# Side-chain changes in a minibinder against FliJ

The target was the flagellar protein FliJ from *Jiulongibacter sediminis*.

Target sequence: MRKINQTKRLINTAKVLRDRKSELEQAQNEVEYFLDVLNDLKTKTIGDSQKSLKVARFVQEFHHFQRLIKRLLQEDNDLHHDIAEDAQEKAMVDTETFGDVRYFKSEMKDFEKNYKEYKYKFRTFVADFDYLSDKVA

Starting binder: RRRRRLSESEREELARELEEAFEDLERRFERYKEDSDDDDDDDDEELEELLEEVIEALLFFIIHGVDVEDDEEFNRLYDRFWELYEEMVERMDR

Predicted complex (target, then binder):
Amino acid sequence: MRKINQTKRLINTAKVLRDRKSELEQAQNEVEYFLDVLNDLKTKTIGDSQKSLKVARFVQEFHHFQRLIKRLLQEDNDLHHDIAEDAQEKAMVDTETFGDVRYFKSEMKDFEKNYKEYKYKFRTFVADFDYLSDKVA
Amino acid sequence: RRRRRLSESEREELARELEEAFEDLERRFERYKEDSDDDDDDDDEELEELLEEVIEALLFFIIHGVDVEDDEEFNRLYDRFWELYEEMVERMDR
């Protein structure tokens, strides 16, 4: 294998990790914001048991996402260290590192799909809640 | 502490050096593009040399990325080198 091709693989692998880390950090910030919104909604839904139960369910699920994002961020950081060591010692990606990144990409694909679907569900709930709240006046 | 962290002033100085390197590489790549459009053929070796220099910069970011991961200026500079890298790779595939 040519040196340039080995180094290109290393660079491209590092880019995948960097892009996914940025995506996870954005998701982490989004979840924190959503939990803040839900905290406000807890107060505003006192006396409406159906809405209070939905708020509690969203809080529970976003805490699950928060834990998952934290685990994926740690995995990304660990793989980034492996790539940095490969770059410094070998100028090429180790086979085990490449396999671990491929698995991580699969985990990220599942996360992206599930998180996107759940965000849509949450945003729909908030929009519907605000619409009803405006009509009470 | 296994790896020494860069001080704020060390990070600022390094960012300036990397930006100067980027600007030099960008100028040389633009000149290369102008020359190869005129001649057509055997400029792959010149492009490969430019690509190797961009790769060296990207390797630096990979090796030291943990030390500067929160620094917005380093992240933007890494993105600029990456964009230059992608353009060079696309031109090689012509």
């Amino acid at each position: 294998m040519r040196k340039i091709n080995q180094t290109k693989r290393l660079i491209n692998t590092a880019k995948v990790l960097r892009d996914r880390k940025s995506e996870l950090e954005q998701a982490q910030n989004e979840v924190e914001y959503f939990l803040d919104v839900l905290n406000d909604l807890k107060t505003k839904t006192i006396g409406d048991s159906q809405k209070s139960l939905k708020v509690a369910r969203f809080v529970q699920e976003f805490h699950h996402f928060q834990r998952l994002i934290k685990r994926l961020l740690q995995e990304d950081n660990d793989l980034h260290h492996d790539i940095a060591e490969d770059a410094q010692e070998k100028a090429m990606v180790d086979t085990e590192t490449f396999g671990d990144v491929r698995y991580f990409k699969s985990e990220m694909k599942d996360f992206e799909k599930n998180y996107k679907e759940y965000k849509y569900k949450f945003r729909t709930f908030v929009a519907d809640f605000d619409y009803l709240s405006d009509k009470v006046a | 502490r296994r790896r020494r962290r860069l001080s704020e002033s060390e990070r600022e100085e390094l960012a300036r050096e990397l930006e100067e390197a980027f600007e030099d590489l960008e100028r040389r790549f633009e000149r290369y593009k102008e020359d190869s459009d005129d001649d057509d053929d055997d400029d792959d070796e010149e492009l490969e040399e430019l690509l190797e220099e961009v790769i060296e910069a990207l390797l630096f970011f990979i090796i030291h990325g943990v030390d500067v991961e929160d620094d917005e200026e380093f992240n933007r500079l890494y993105d600029r080198f990456w964009e230059l890298y992608e353009e060079m790779v696309e031109r090689m595939d012509r």

The structures here were modeled, so every effect on binding is a prediction rather than a measurement.

## Design 1: I55→M

Following I55→M, the binder was predicted to bind about as strongly as before. In the binder's second helix, I55 had only grazed target T7, K8 and I11. The longer, more flexible methionine rested against target I4, T7 and I11, and binder L59 picked up target L10. Methionine seemed a reasonable match for this largely nonpolar patch, but the closer fit brought no clear benefit, and the starting binder remained the working design.

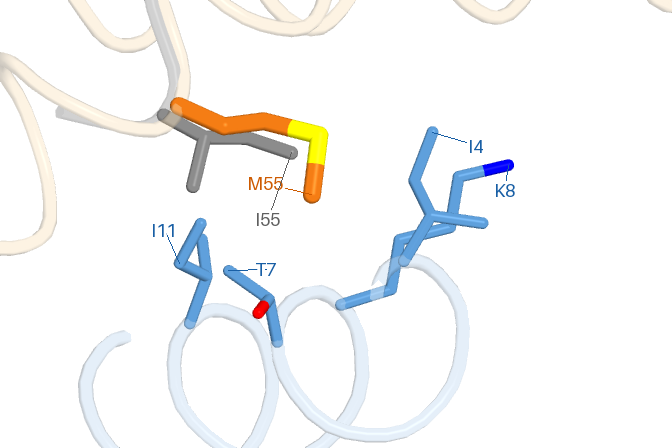
I55→M beside target I4, T7, K8 and I11, with the old side chain in gray, the new one in orange and target residues in blue. In every panel, a dashed line is a polar contact in that particular model; the text goes by what most predictions agree on, which may be fewer bonds.

## Design 2: I55→L and Y78→E

Versus the working design, the variant with I55→L and Y78→E was probably the weaker binder. No reliable bound arrangement emerged, so there were no new contacts to inspect. Y78, in the binder's third helix, had lain against target R18. Glutamate could in principle pair with that arginine, but it lacks the ring's broad surface. This design could not separate the two changes, and neither was kept.

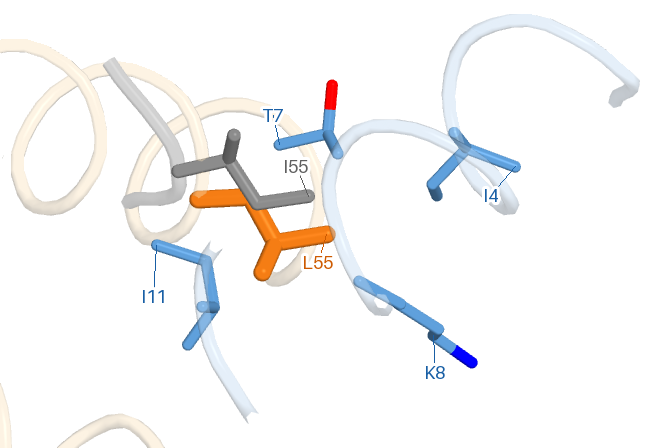
I55→L with target I4, T7, K8 and I11.

## Design 3: I63→W and E69→R

The predicted verdict on I63→W with E69→R was detrimental. I63, in the binder's second helix, had sat against target A87 and Q88, while E69, in the following loop, had formed a salt bridge with target K21. Tryptophan may have been too bulky, and arginine would have put a positive charge near a lysine. Either could have hurt, but the modeled placement was too uncertain to check. Both were discarded.

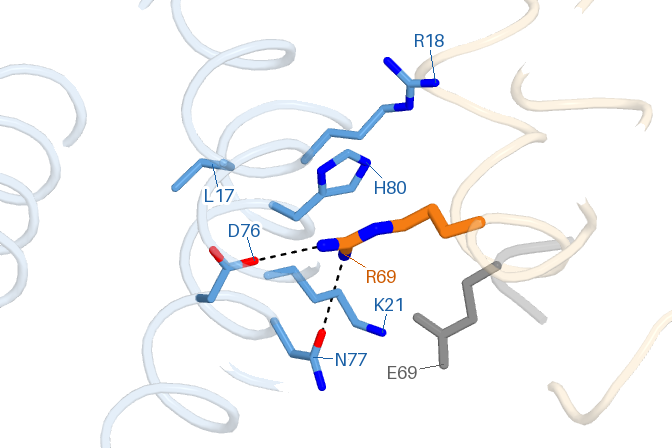
E69→R near target R18, K21, D76, N77 and H80.

## Design 4: I55→L

With I55→L alone, the variant was predicted to be a worse binder than the working design. Again it found no convincing position on the target, so leucine was enough to cause trouble without Y78→E. Leucine and isoleucine are equally large and differ in where they branch, which suggests that shape mattered here, although the original light contacts with target T7, K8 and I11 did not explain how. I55 stayed.

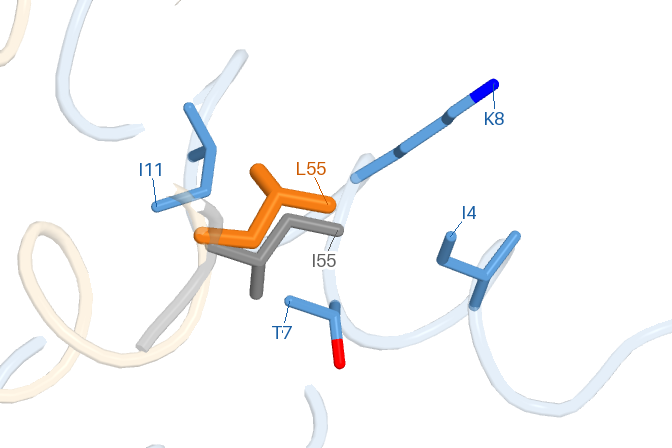
I55→L shown against target I4, T7, K8 and I11.

## Design 5: G65→Y

After G65→Y, the binder was expected to bind more strongly. Glycine, late in the binder's second helix, had made no consistent contact. Tyrosine reached the target, hydrogen bonding to K21 and lying against H80, and binder I55 gained a contact with target I4. A ring tipped with a hydroxyl plausibly suited a site offering both a histidine face and a lysine amine. Replacing glycine may also have steadied the helix. This became the working design.

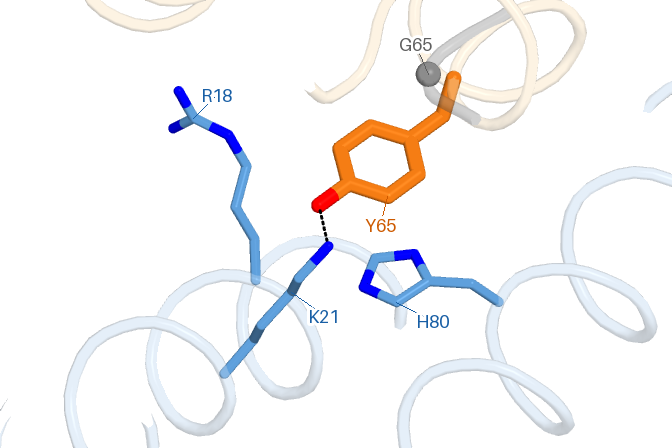
G65→Y with target R18, K21 and H80.

## Design 6: I63→T

Compared with the working design, the I63→T variant was probably a much weaker binder. Isoleucine had covered target A87 and Q88, whereas the threonine variant could not be placed with any certainty. Threonine keeps the branch near the backbone but is smaller and polar, so the likely cost was lost nonpolar packing. The change was dropped.

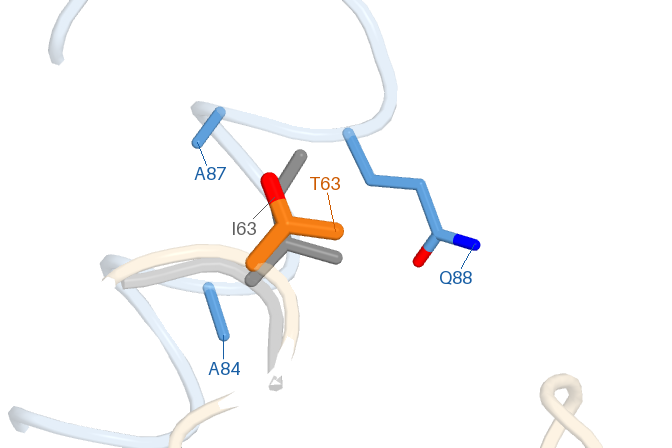
I63→T next to target A84, A87 and Q88.

## Design 7: L59→F

L59→F came out as detrimental to predicted binding. In the working design, this second-helix leucine touched target T7. Phenylalanine kept that contact and added target L10, I11 and A91, so the contacts alone did not explain the result. The rigid ring may have fitted awkwardly between the helices despite touching more of them. L59 was retained.

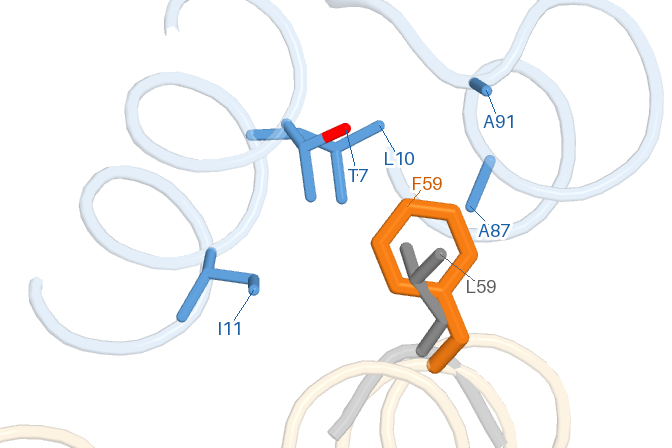
L59→F among target T7, L10, I11, A87 and A91.

## Design 8: Y65→A

Against this target, the Y65→A variant was a worse binder than the working design in the predictions. Alanine lost both the hydrogen bond to target K21 and the contact with H80. Binder W82 and Y85 also let go of target N12 and K8, respectively, and a new salt bridge from binder E86 to target K15 did not compensate. Since alanine favors helices, tyrosine's advantage probably came from reaching the target more than from simply replacing glycine. Y65 stayed.

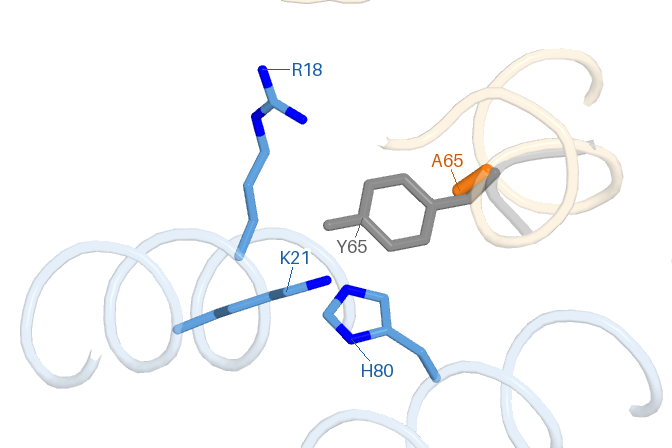
Y65→A with target R18, K21 and H80.

## Design 9: L58→P and L59→H

Following L58→P and L59→H, the binder was predicted to bind far more weakly. The leucines had rested on target I11 and T7, respectively. The variant docked in a different way, with P58 making no lasting contact and H59 hydrogen bonding to target S52 and touching S52 and L53. Proline tends to disrupt a helix, and histidine is much more polar than leucine, so either could have spoiled the original binding face. Neither was carried forward.

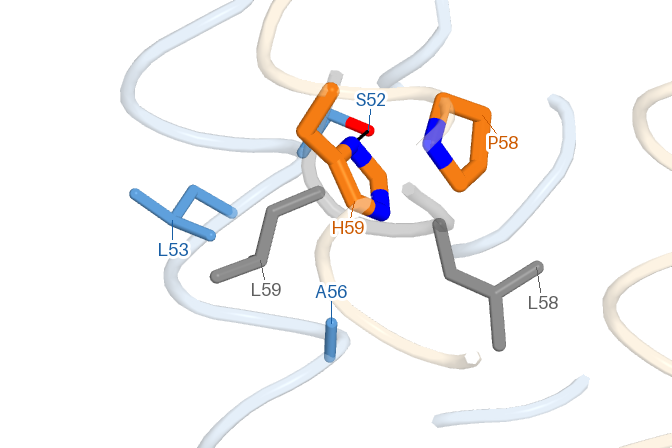
L59→H and L58→P with target S52, L53 and A56, the old binder laid onto the new pose.

## Design 10: I63→Q

Next to the working design, the I63→Q variant was probably the weaker binder. Glutamine still touched target A87 and Q88, and it added hydrogen bonds to both that involved backbone atoms. Some contacts formed elsewhere, but the binder lost those of L59 with target T7 and E69 with target K21, plus the backbone hydrogen bond between its N75 and target R18. The new polar bonds apparently could not replace isoleucine's compact nonpolar fit, and I63 was kept.

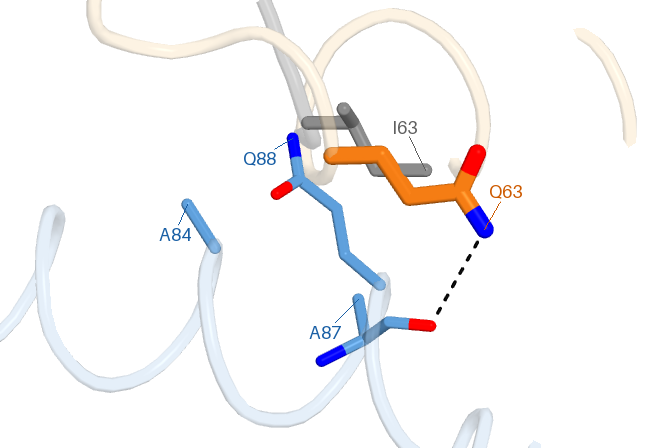
I63→Q beside target A84, A87 and Q88.

## Design 11: I55→M with Y65 in place

The predicted verdict on I55→M, this time alongside Y65, was beneficial. Isoleucine had contacted target I4 and I11, and methionine extended that to T7 and K8. Its flexible chain probably followed the target helix more closely, even though binder I62, V66 and W82 lost contacts with target L10, H81 and N12, respectively. The same change had made little difference in the starting binder, so its value may have depended on Y65. M55 joined the working design.

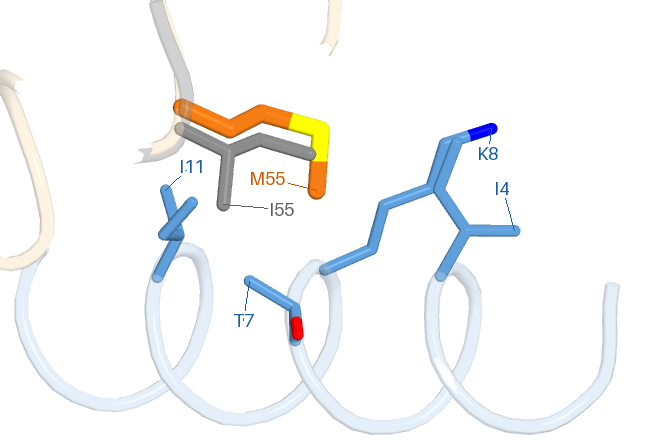
I55→M along target I4, T7, K8 and I11.

## Design 12: Y85→F

With Y85→F, the variant was expected to be a worse binder than the working design. Phenylalanine preserved this third-helix position's packing against target K8 and I11 but could not hydrogen bond to N12. Binder Y65 also lost contacts with target N77 and H81, while a few others formed. Only a hydroxyl had been removed, which pointed to its bond with the asparagine as worth keeping. Y85 remained.

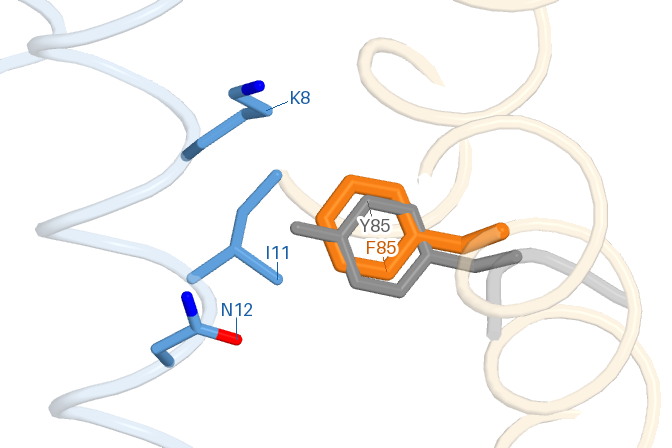
Y85→F with target K8, I11 and N12.

## Design 13: R2→K and V66→F

Versus the working design, the variant with R2→K and V66→F was probably the stronger binder. R2, in the binder's N-terminal loop, had touched target H81, and lysine did not hold that contact. In the second helix, V66 had only brushed target H81, whereas phenylalanine lay against N77, H80 and H81. Binder Y65 gave up N77 and H81, while binder L51, I62 and W82 gained target I4, L10 and N12, respectively.

An aromatic ring against the histidines was a plausible source of the gain, but neither change was tested alone. Both entered the working design.

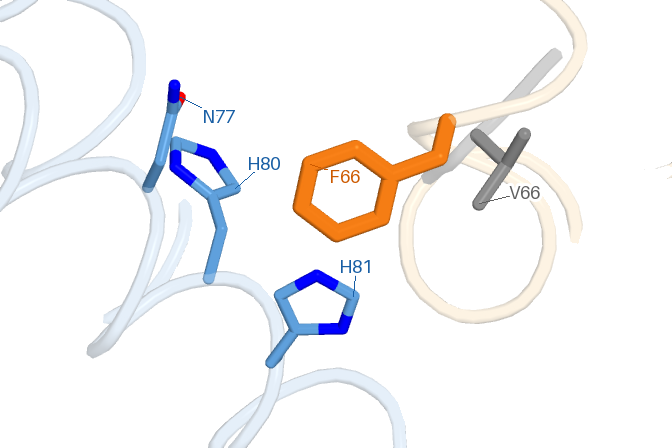
V66→F with target N77, H80 and H81.

## Design 14: L58→S

L58→S was judged detrimental to predicted binding. Serine still touched target I11, as leucine had, and binder E48 replaced L51 against target I4. A small polar side chain presumably buried much less of I11, and it may also have supported the binder's second helix less well. L58 stayed.

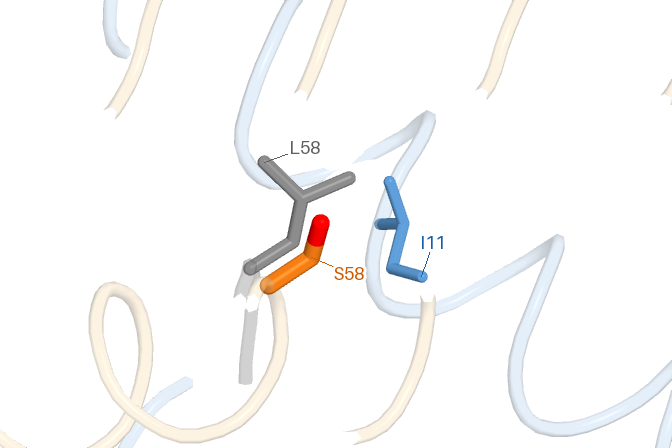
L58→S facing target I11.

## Design 15: M55→W and I63→M

Carrying M55→W and I63→M, the variant was predicted to be a far worse binder than the working design. Tryptophan kept target K8 and I11 but lost I4 and T7. M63 stayed on target A87 and Q88, adding a backbone hydrogen bond to Q88. The binder shifted, gaining contacts at target H80 and H81 while losing L51's with target I4, I62's with target L10 and Y65's bond to target K21. The bulky tryptophan may have displaced the helix, but M63 could also have contributed. Both were rejected.

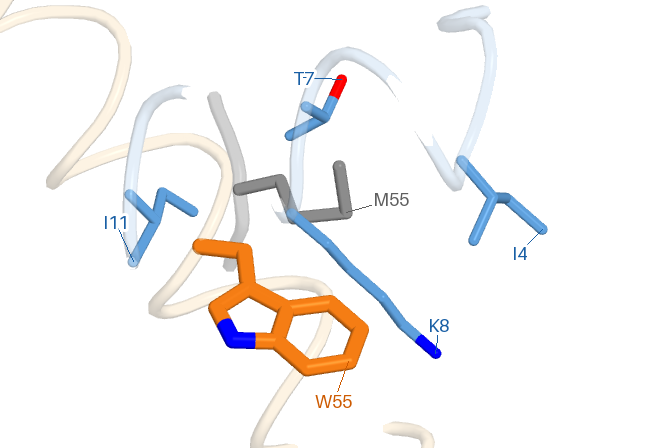
M55→W with target I4, T7, K8 and I11.

## Design 16: I62→F

Following I62→F, the binder was expected to bind much more weakly. Isoleucine, in the binder's second helix, had bridged two target helices, touching L10, I11 and A14 on one and I83 on the other. Phenylalanine kept A14 and I83 but traded L10 and I11 for target H80 and A84, with a backbone hydrogen bond to H80. Other contacts reshuffled, and binder Y65 lost its bond to target K21. The ring was probably too large for the space isoleucine filled, and I62 was retained.

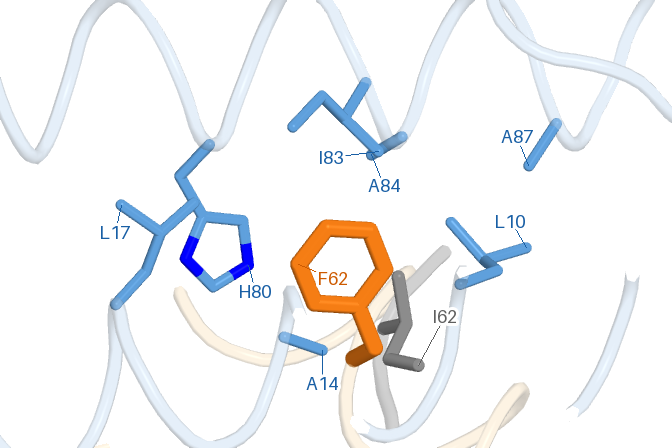
I62→F among target L10, A14, L17, H80, I83, A84 and A87.

## Design 17: E52→A

Compared with the working design, the E52→A variant was probably an equally good binder. This second-helix glutamate had made only glancing contact with target I4, and alanine made none that persisted. The side chain apparently contributed little at this edge of the interface, and the working design kept E52.

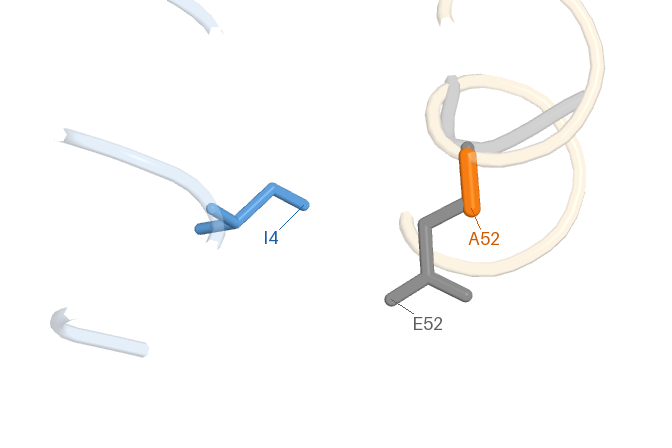
E52→A near target I4.

## The final binder

The best overall was design 13, carrying R2→K, I55→M, G65→Y and V66→F. It was predicted to bind far better than the starting binder, and its interface was modeled with confidence.

Final sequence: RKRRRLSESEREELARELEEAFEDLERRFERYKEDSDDDDDDDDEELEELLEEVMEALLFFIIHYFDVEDDEEFNRLYDRFWELYEEMVERMDR

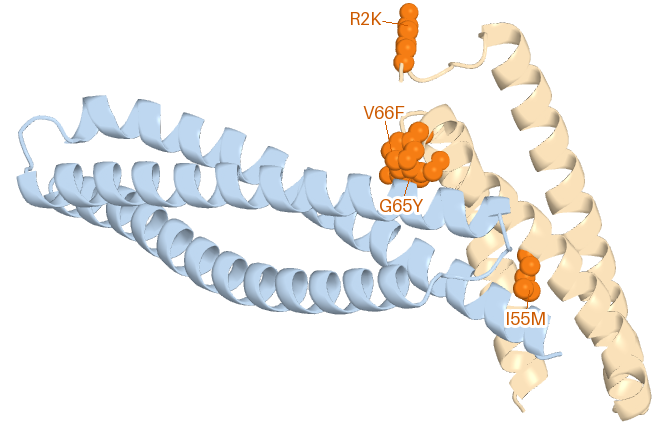
The whole final complex, with the target in pale blue, the binder in pale orange and side chains that differ from the start as orange spheres.

## What this target wants from a binder

The predictions favored medium-sized aliphatic side chains along the binder's second helix: L58 on target I11, L59 on T7 and I11, I62 between L10, I11, A14 and I83, and I63 on A87 and Q88. Flexible methionine was preferred at binder position 55, spanning target I4 to I11, once Y65 was present.

Aromatic rings were favored at the helix's end, with binder Y65 reaching target K21 and H80, and F66 covering target N77, H80 and H81, though F66 was only tested with K2. In the third helix, binder Y85 did better than phenylalanine, probably through its bond to target N12.

The final model also paired binder E69 with target K21, surrounded target R18 with binder N75, Y78 and D79, and laid binder W82 across target I11, N12 and K15. None of those binder residues was changed alone, so their individual worth remained uncertain.

The predictions argued against phenylalanine at binder positions 59 and 62, polar replacements at 58 and 63, leucine at 55 and alanine at 65. Proline within the helix, tryptophan at 55 or 63 and charge reversal at 69 were also suspect, though each appeared only in a pair. Extra contacts were no guarantee of a predicted gain, and the safer choice was a side chain that fitted while preserving the nonpolar core.